The target is a putative bacterial transcriptional repressor, or possibly one domain of it: MKYRNIRSIREDNDITQQQMAKLLNVSQNTYSQYETGKIEWTATALIKIADYFDVSVDYLLDRKKNKN

The starting binder is a nanobody, numbered sequentially along its chain: EVQLVESGGGVVQPGGSLRLSCAASGFSLFHLNAYWYRQAAGIERELIASIGYLGRTKYVDSVKGRFTISRDNSENTMYLQMNSLRAEDTGLYYCAKPNPDNIVPRGELTDDSLVWGQGTLVTVSS

Predicted complex (target, then binder):
Amino acid sequence: MKYRNIRSIREDNDITQQQMAKLLNVSQNTYSQYETGKIEWTATALIKIADYFDVSVDYLLDRKKNKN
Amino acid sequence: EVQLVESGGGVVQPGGSLRLSCAASGFSLFHLNAYWYRQAAGIERELIASIGYLGRTKYVDSVKGRFTISRDNSENTMYLQMNSLRAEDTGLYYCAKPNPDNIVPRGELTDDSLVWGQGTLVTVSS
């Protein structure tokens, strides 16, 4: 499953998949598979992304609206 | 060329106000996590305010209620409104943004994990 907010938050901050892969301690290829929905995100990966950008995991999973 | 330029510093009396600006070029401040730090003489830089991807603001206790961080996406500029200034607020004020070339986990921020401006001097004296 693809999550729009994960790709958008990365792109809005001008961060490459390779740079995000470093945050998660995975290869760029593995990161690309997460973002394309080829493999499911781990909870640990989601927590690291949420903490880096200071957002909730619910937001990353498109469960929380950008506006009211 | 990524650049942050602070302005608006100056000399004010205790109780006075200043508005600092942080103009960004070479990248967009829109949705970006961004920070204000200050540095008193002989002391390490101190994080004092932040604004997050979704606009959430945070402050250290010493400035809470007196300082307000904001940004204007149309001008690609971040601001720090400083009210009720005290002598202890004297220092060099920097804006900063994350350095994508040195991504670190939360709580492990270093000088190298951030891109810095040159600073603007604020002096609070009678």

All structures and binding outcomes here are computed predictions, not measurements.

What happens when the binder takes p.Tyr53Phe in CDR2 and p.Ile103Leu in CDR3? It is predicted to bind more weakly, so the starting design remains the parent sequence, on which the next step builds. Binder Tyr53 lies against target Ile9, Asp12, Val55 and Tyr59 and hydrogen-bonds to Asp12, while binder Ile103 rests on target Gln19, Leu23 and Tyr52. The variant cannot be placed reliably on the target. Phenylalanine lacks tyrosine's hydroxyl and leucine branches differently from isoleucine, so either mutation could be responsible.

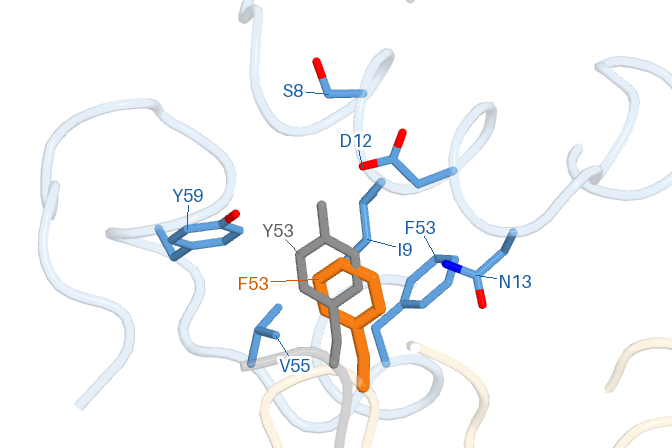
Binder p.Tyr53Phe, with the old side chain in gray, the new one in orange and target residues, including Ile9, Asp12 and Tyr59, in blue. Here and below, any dashes link polar atoms that lie close in one sampled model; the description keeps to bonds found in a majority of the models.

How does p.Pro98Leu in CDR3 fare on its own? This variant is predicted to bind much more tightly and becomes the parent sequence. Where proline only grazes target Tyr52, leucine packs against it, probably because the longer nonpolar side chain can reach the ring. Elsewhere, binder Pro100 gains contact with target Ile15 and binder Ile103 with target Lys22, while binder Asn33 moves its hydrogen bond from the backbone of target Tyr52 to that of Phe53.

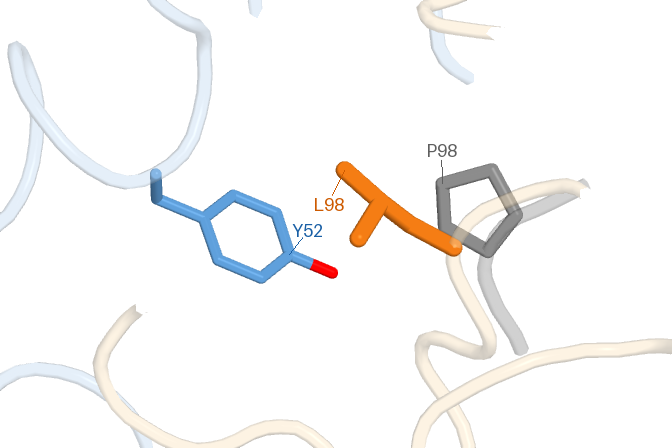
Binder p.Pro98Leu beside target Tyr52.

What comes of pairing p.Asn33Pro in CDR1 with p.Arg56Asn in CDR2? Predicted binding is about the same, and neither mutation is kept. Binder Pro33 still lies against target Phe53 but cannot donate a hydrogen bond to its backbone. Binder Arg56 only brushes target Asp54 and Asn68, whereas asparagine hydrogen-bonds to the backbone and side chain of Asp54. A gain may offset a loss, or both may matter little.

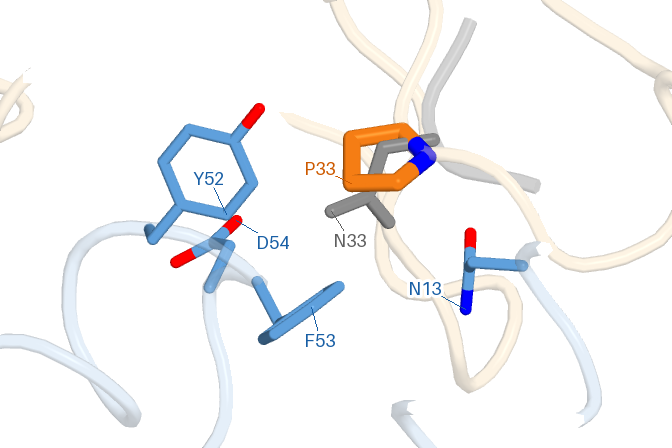
Binder p.Asn33Pro near target Tyr52, Phe53 and Asp54.

How does the binder respond to p.Leu54His with p.Pro105Gly? It is predicted to bind far more weakly, and the parent sequence stands. Binder Leu54 in CDR2 ordinarily covers target Val55 and Tyr59, and binder Pro105 in CDR3 meets target Leu23. The variant has no dependable modelled arrangement. Histidine may be too polar for that hydrophobic patch, and glycine may remove packing surface and loosen the loop.

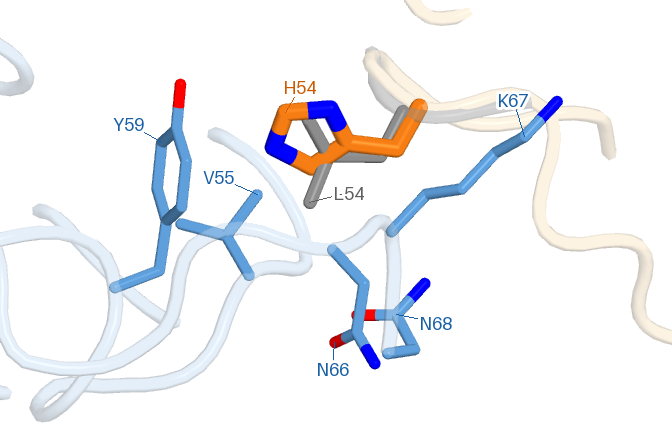
Binder p.Leu54His with target Val55, Tyr59 and Asn66.

What if p.Arg56Asn is combined with p.His31Arg in CDR1? The design is predicted to bind about as tightly as the parent sequence, which is retained. Binder His31 rests against target Asp12, and arginine turns that contact into a salt bridge. Binder Asn56 again hydrogen-bonds to target Asp54. Polar groups must shed water to pair up, which may explain why these attractive-looking interactions bring no clear benefit.

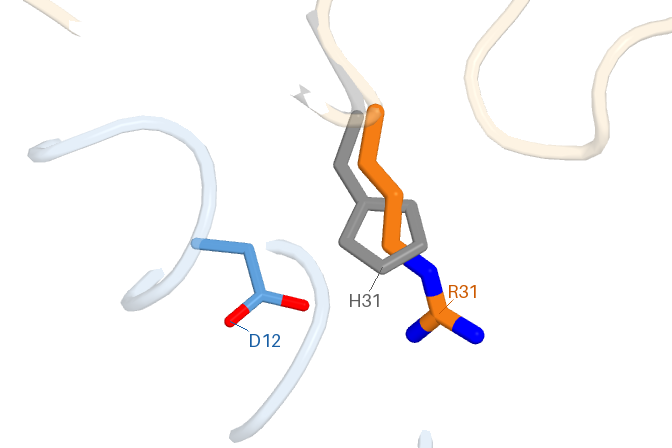
Binder p.His31Arg next to target Asp12.

Where do p.Arg56Pro and p.Asn99Arg lead? This pair is predicted to bind much more weakly and is dropped. Binder position 56 loses its faint contact with target Asp54 and Asn68, while position 99 in CDR3 skims target Tyr52 with either side chain. Binder Ile103 picks up target Ile15, but binder Asp101 loses its hydrogen bond to target Gln19. The small changes at the mutated sites hardly explain so large an effect, though altered loop shapes might.

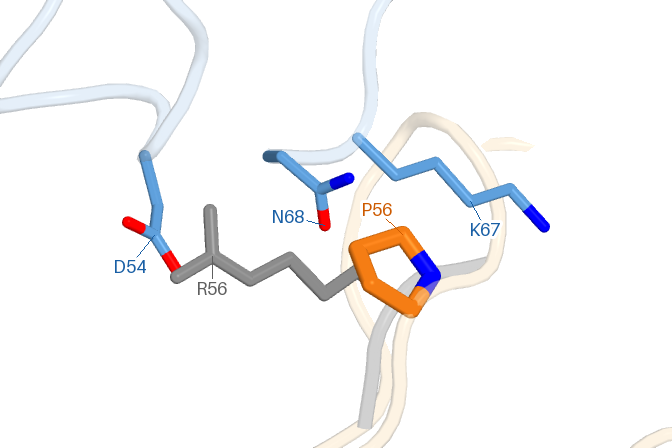
Binder p.Arg56Pro near target Asp54, Lys67 and Asn68.

What does p.Asn33Pro do alone? It leaves predicted binding essentially unchanged and is not carried forward. As before, the binder keeps its packing against target Phe53 and gives up the hydrogen bond to that residue's backbone. With no second mutation to compensate, this step suggests that the bond is dispensable, at least when proline fills the position.

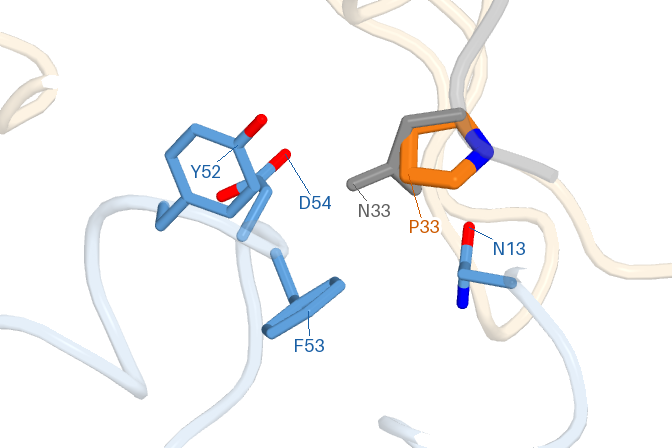
Binder p.Asn33Pro among target Asn13, Tyr52, Phe53 and Asp54.

What is the effect of p.His31Ser together with p.Val104Leu? The variant is predicted to bind far more weakly and is set aside. In the parent sequence, binder His31 leans on target Asp12, and binder Val104 in CDR3 only just reaches target Leu23 and Tyr52. No trustworthy complex emerges for the variant. Serine may be too short to preserve the contact, or leucine may fit the loop poorly.

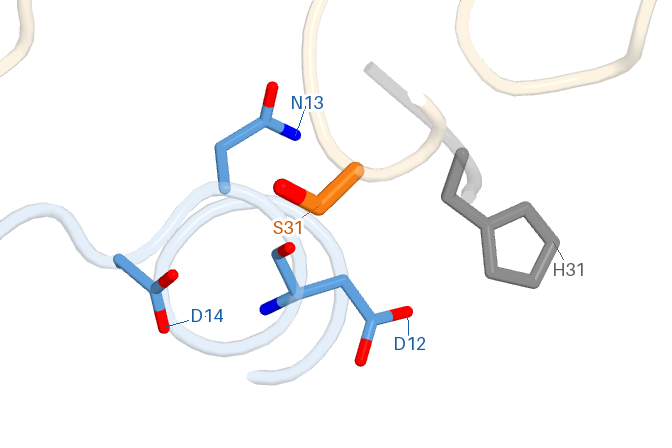
Binder p.His31Ser, with the variant laid onto the parent sequence's pose, near target Asp12, Asn13 and Asp14.

How do the neighboring CDR2 mutations p.Tyr53Leu and p.Leu54Gln turn out? The binder is predicted to bind more weakly, so both are discarded. Binder Leu53 packs against target Ile9, Phe53 and Val55, but lacks tyrosine's hydrogen bond to target Asp12 and its contact with Tyr59. Binder Gln54 merely brushes target Val55, Ser56, Tyr59 and Asn66, where leucine sits firmly on Val55 and Tyr59. This surface seems to prefer the original aromatic and aliphatic pair.

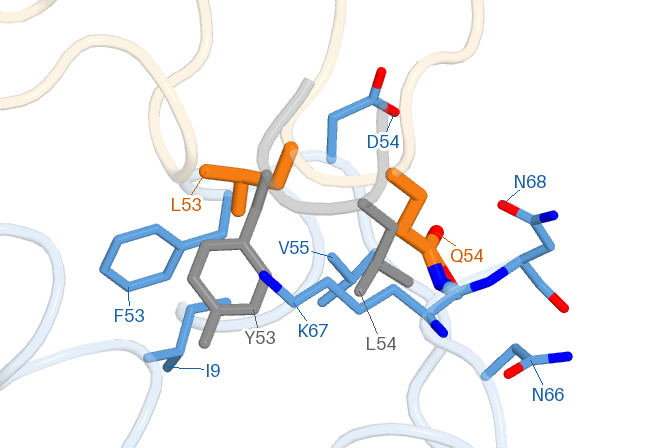
Binder p.Tyr53Leu and p.Leu54Gln with target Ile9, Phe53, Val55 and Asn66.

What follows from introducing aromatic rings through p.Arg56Tyr and p.Val104Phe? The result is predicted to bind much more weakly, leaving the parent sequence in place. Both original residues touch the target only lightly, binder Arg56 at target Asp54 and Asn68, and binder Val104 at target Leu23 and Tyr52. The variant's placement is too uncertain to interpret. Both larger replacements for Val104 accompany a steep decline, hinting at limited room, although neither is tested alone.

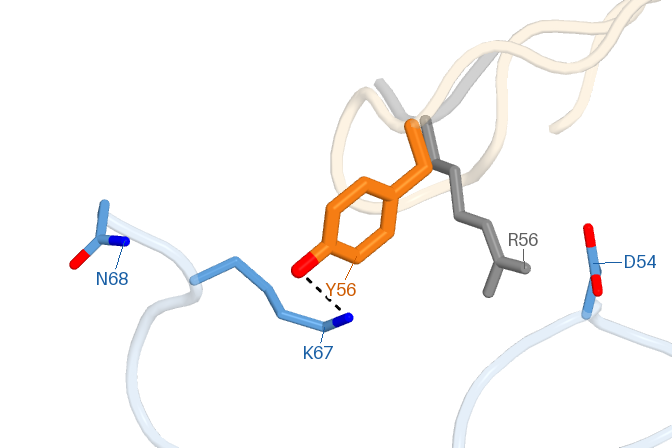
Binder p.Arg56Tyr beside target Asp54, Lys67 and Asn68.

Does it matter if p.Thr57Arg and p.Lys58Thr shift a positive charge along CDR2? Predicted binding hardly moves, and the parent sequence stays. Binder Lys58 forms a salt bridge with target Asp54, whereas threonine makes no lasting contact. Binder position 57 stays clear of the target with either residue. The salt bridge therefore appears to contribute little.

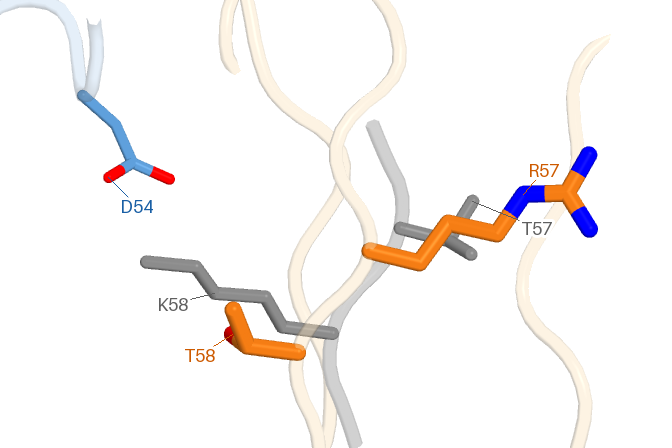
Binder p.Thr57Arg and p.Lys58Thr near target Asp54.

What do p.Pro100Tyr and p.Leu109Phe do in CDR3? With them the binder is predicted to bind more tightly, and both enter the parent sequence. Binder Tyr100 keeps proline's contact with target Ile15 and its backbone hydrogen bond to target Gln19. It also packs against target Asn13 and Tyr52 and hydrogen-bonds to Asn13. Binder Phe109 reaches target Tyr52, which leucine does not, and binder Pro105 gains contact with target Lys48. The rings plausibly help enclose Tyr52, but this step cannot divide the credit between them.

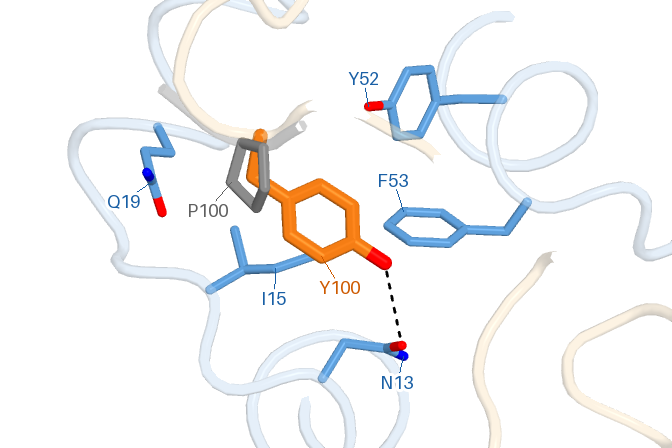
Binder p.Pro100Tyr with target Asn13, Ile15, Gln19 and Tyr52.

How does p.Arg106Lys in CDR3 compare? It is predicted to bind about equally well and is not adopted. Both side chains lie against target Asp51. Each is long, flexible and positively charged, so arginine's particular head group seems unnecessary here.

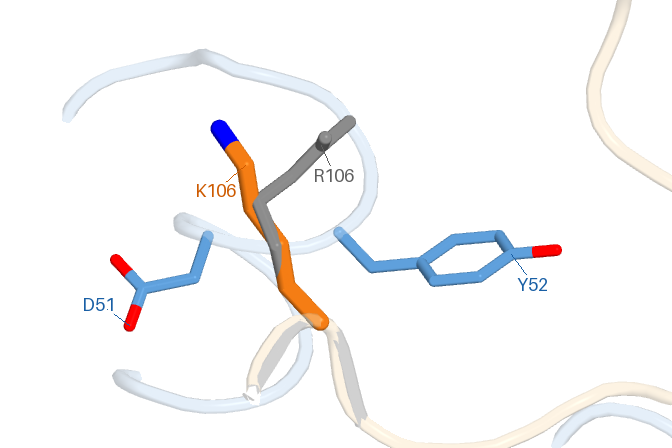
Binder p.Arg106Lys beside target Asp51 and Tyr52.

What about p.Leu32Thr in CDR1 with p.Gly52Asn in CDR2? This design is predicted to bind more tightly and takes over as the parent sequence. Binder position 32 grazes target Asn13 both before and after. Binder Gly52 has no stable target contact, but asparagine packs against target Asp54 and hydrogen-bonds to its backbone. Meanwhile, binder Tyr53 loses its packing against target Val55. The new asparagine contacts offer the most visible explanation, though threonine could also contribute.

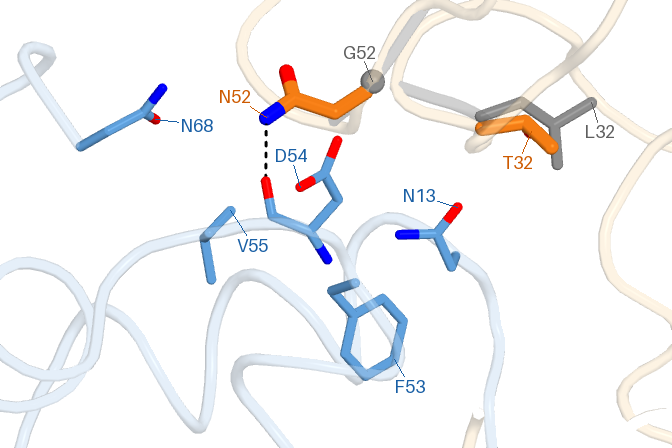
Binder p.Gly52Asn and p.Leu32Thr with target Asn13, Phe53, Asp54 and Val55.

What happens when p.Leu98Pro and p.Phe109Leu restore two starting residues? The variant is predicted to bind more weakly, so binder Leu98 and Phe109 stay. Both pack against target Tyr52, whereas Pro98 scarcely reaches it and Leu109 has no persistent contact. Binder Pro105 also loses its hold on target Lys48. Together with the earlier step that tests p.Pro98Leu alone, this supports the value of covering target Tyr52.

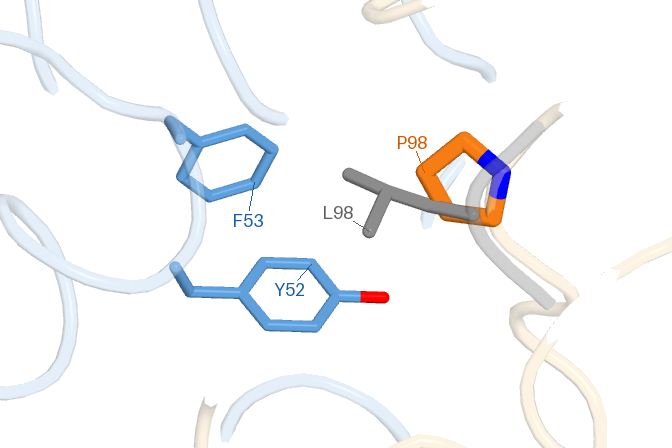
Binder p.Leu98Pro near target Tyr52 and Phe53.

How does p.His31Arg fare alongside p.Tyr100Leu? The combination is predicted to bind more weakly and is not kept. Binder Arg31 again forms a salt bridge with target Asp12. Binder Leu100 retains the contact with target Ile15 and the backbone hydrogen bond to Gln19, but loses tyrosine's interactions with target Asn13 and Tyr52. Binder Asp101 also stops hydrogen-bonding to target Gln19. Since p.His31Arg belongs to an earlier neutral pair, losing tyrosine is the likelier cause.

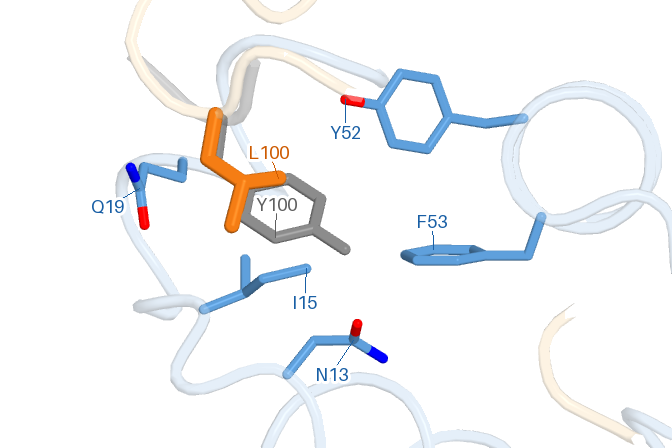
Binder p.Tyr100Leu with target Asn13, Ile15, Gln19 and Tyr52.

And if p.Tyr100Leu comes with p.Pro105Trp? The binder is predicted to bind far more weakly than the parent sequence, which remains. Binder Leu100 gives up the same contacts, and the hydrogen bond between binder Asp101 and target Gln19 again disappears. Binder Trp105 keeps proline's contact with target Lys48 but loses Leu23, while binder Lys58 adds packing against target Asp54. The deeper decline suggests that proline's compact, rigid ring suits position 105.

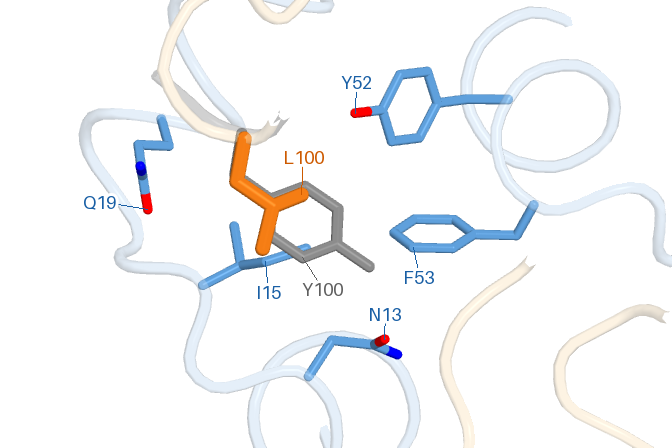
Binder p.Tyr100Leu amid target Asn13, Ile15, Tyr52 and Phe53.

What results from p.Lys58Arg with p.Tyr100Gln? This variant is predicted to bind more weakly, and neither mutation is retained. Binder Arg58 preserves the salt bridge with target Asp54 and also packs against it. Binder Gln100 keeps the contacts with target Ile15 and Gln19, but not those with Asn13 and Tyr52. The backbone of binder His31 gains a hydrogen bond to target Asn13, while binder Tyr53 loses target Tyr59 and binder Pro105 loses target Lys48. A flexible polar side chain apparently cannot stand in for tyrosine's ring.

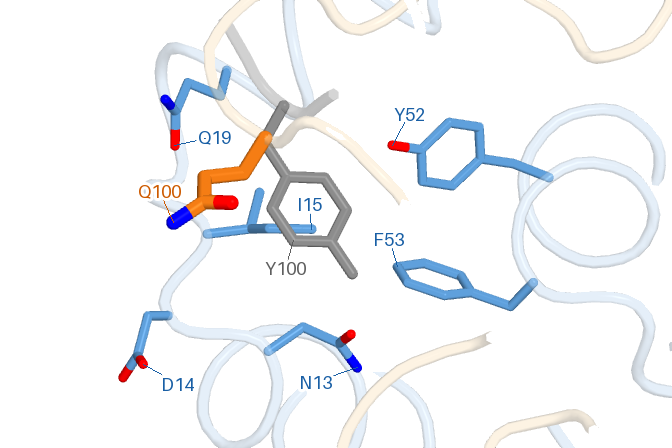
Binder p.Tyr100Gln near target Asn13, Ile15, Gln19 and Tyr52.

What does a negative charge from p.Asn102Glu do in CDR3? Predicted binding stays about level, and the parent sequence is unchanged. Binder Asn102 makes no sustained target contact, and glutamate only brushes target Lys22. The charges are complementary, but no salt bridge appears.

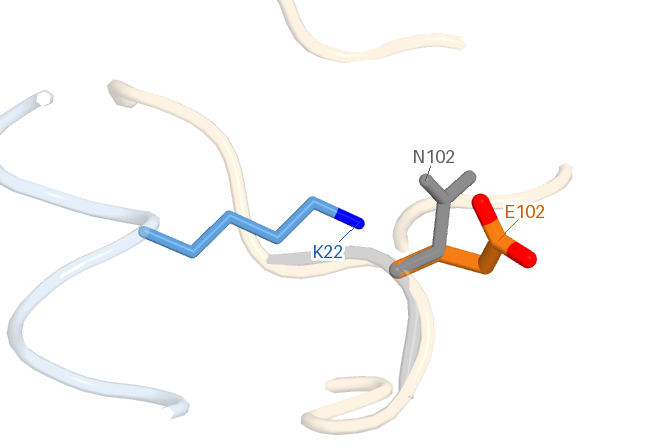
Binder p.Asn102Glu beside target Lys22.

The best design overall carries p.Leu32Thr, p.Gly52Asn, p.Pro98Leu, p.Pro100Tyr and p.Leu109Phe, and is predicted to bind much more tightly than the starting binder: EVQLVESGGGVVQPGGSLRLSCAASGFSLFHTNAYWYRQAAGIERELIASINYLGRTKYVDSVKGRFTISRDNSENTMYLQMNSLRAEDTGLYYCAKLNYDNIVPRGEFTDDSLVWGQGTLVTVSS

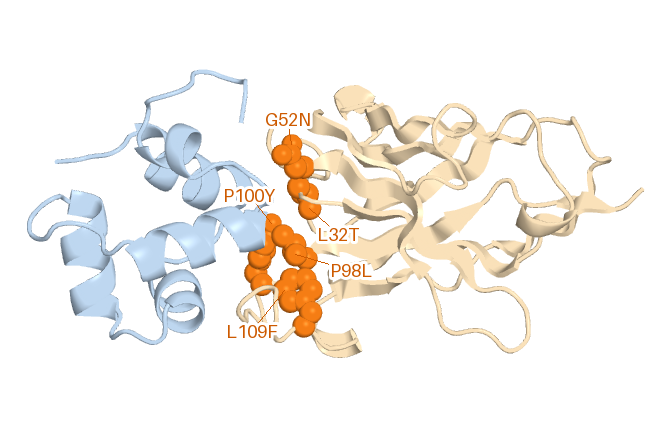
The whole final complex, with the target in pale blue, the binder in pale orange and side chains that differ from the start as orange spheres.

Against this target, the predictions favor a CDR3 that surrounds target Tyr52 with nonpolar and aromatic side chains. Binder Leu98 has the clearest support, because its benefit appears in isolation. Binder Tyr100 and Phe109 are favored as a pair, with tyrosine also engaging target Asn13 in a way that proline, leucine and glutamine do not. Nearby, the best design keeps hydrophobic Ile103 and compact Pro105 against target Leu23, and binder Asp101 hydrogen-bonded to target Gln19.

In CDR2, the predictions favor binder Tyr53, whose ring and hydroxyl suit target Ile9, Tyr59 and Asp12, and nonpolar binder Leu54 over target Val55 and Tyr59. Binder Asn52, introduced together with Thr32, adds a small polar side chain that reaches the backbone of target Asp54.

Charge pairing appears to matter less, since steps that add a salt bridge at binder position 31 or remove one at 58 can leave predicted binding level. The predictions argue against stripping the ring from binder position 100 and, with the caution that these mutations all come in pairs, against replacing Tyr53 or Pro105, making position 54 polar, enlarging Val104, shortening His31 to serine, or combining proline at 56 with arginine at 99.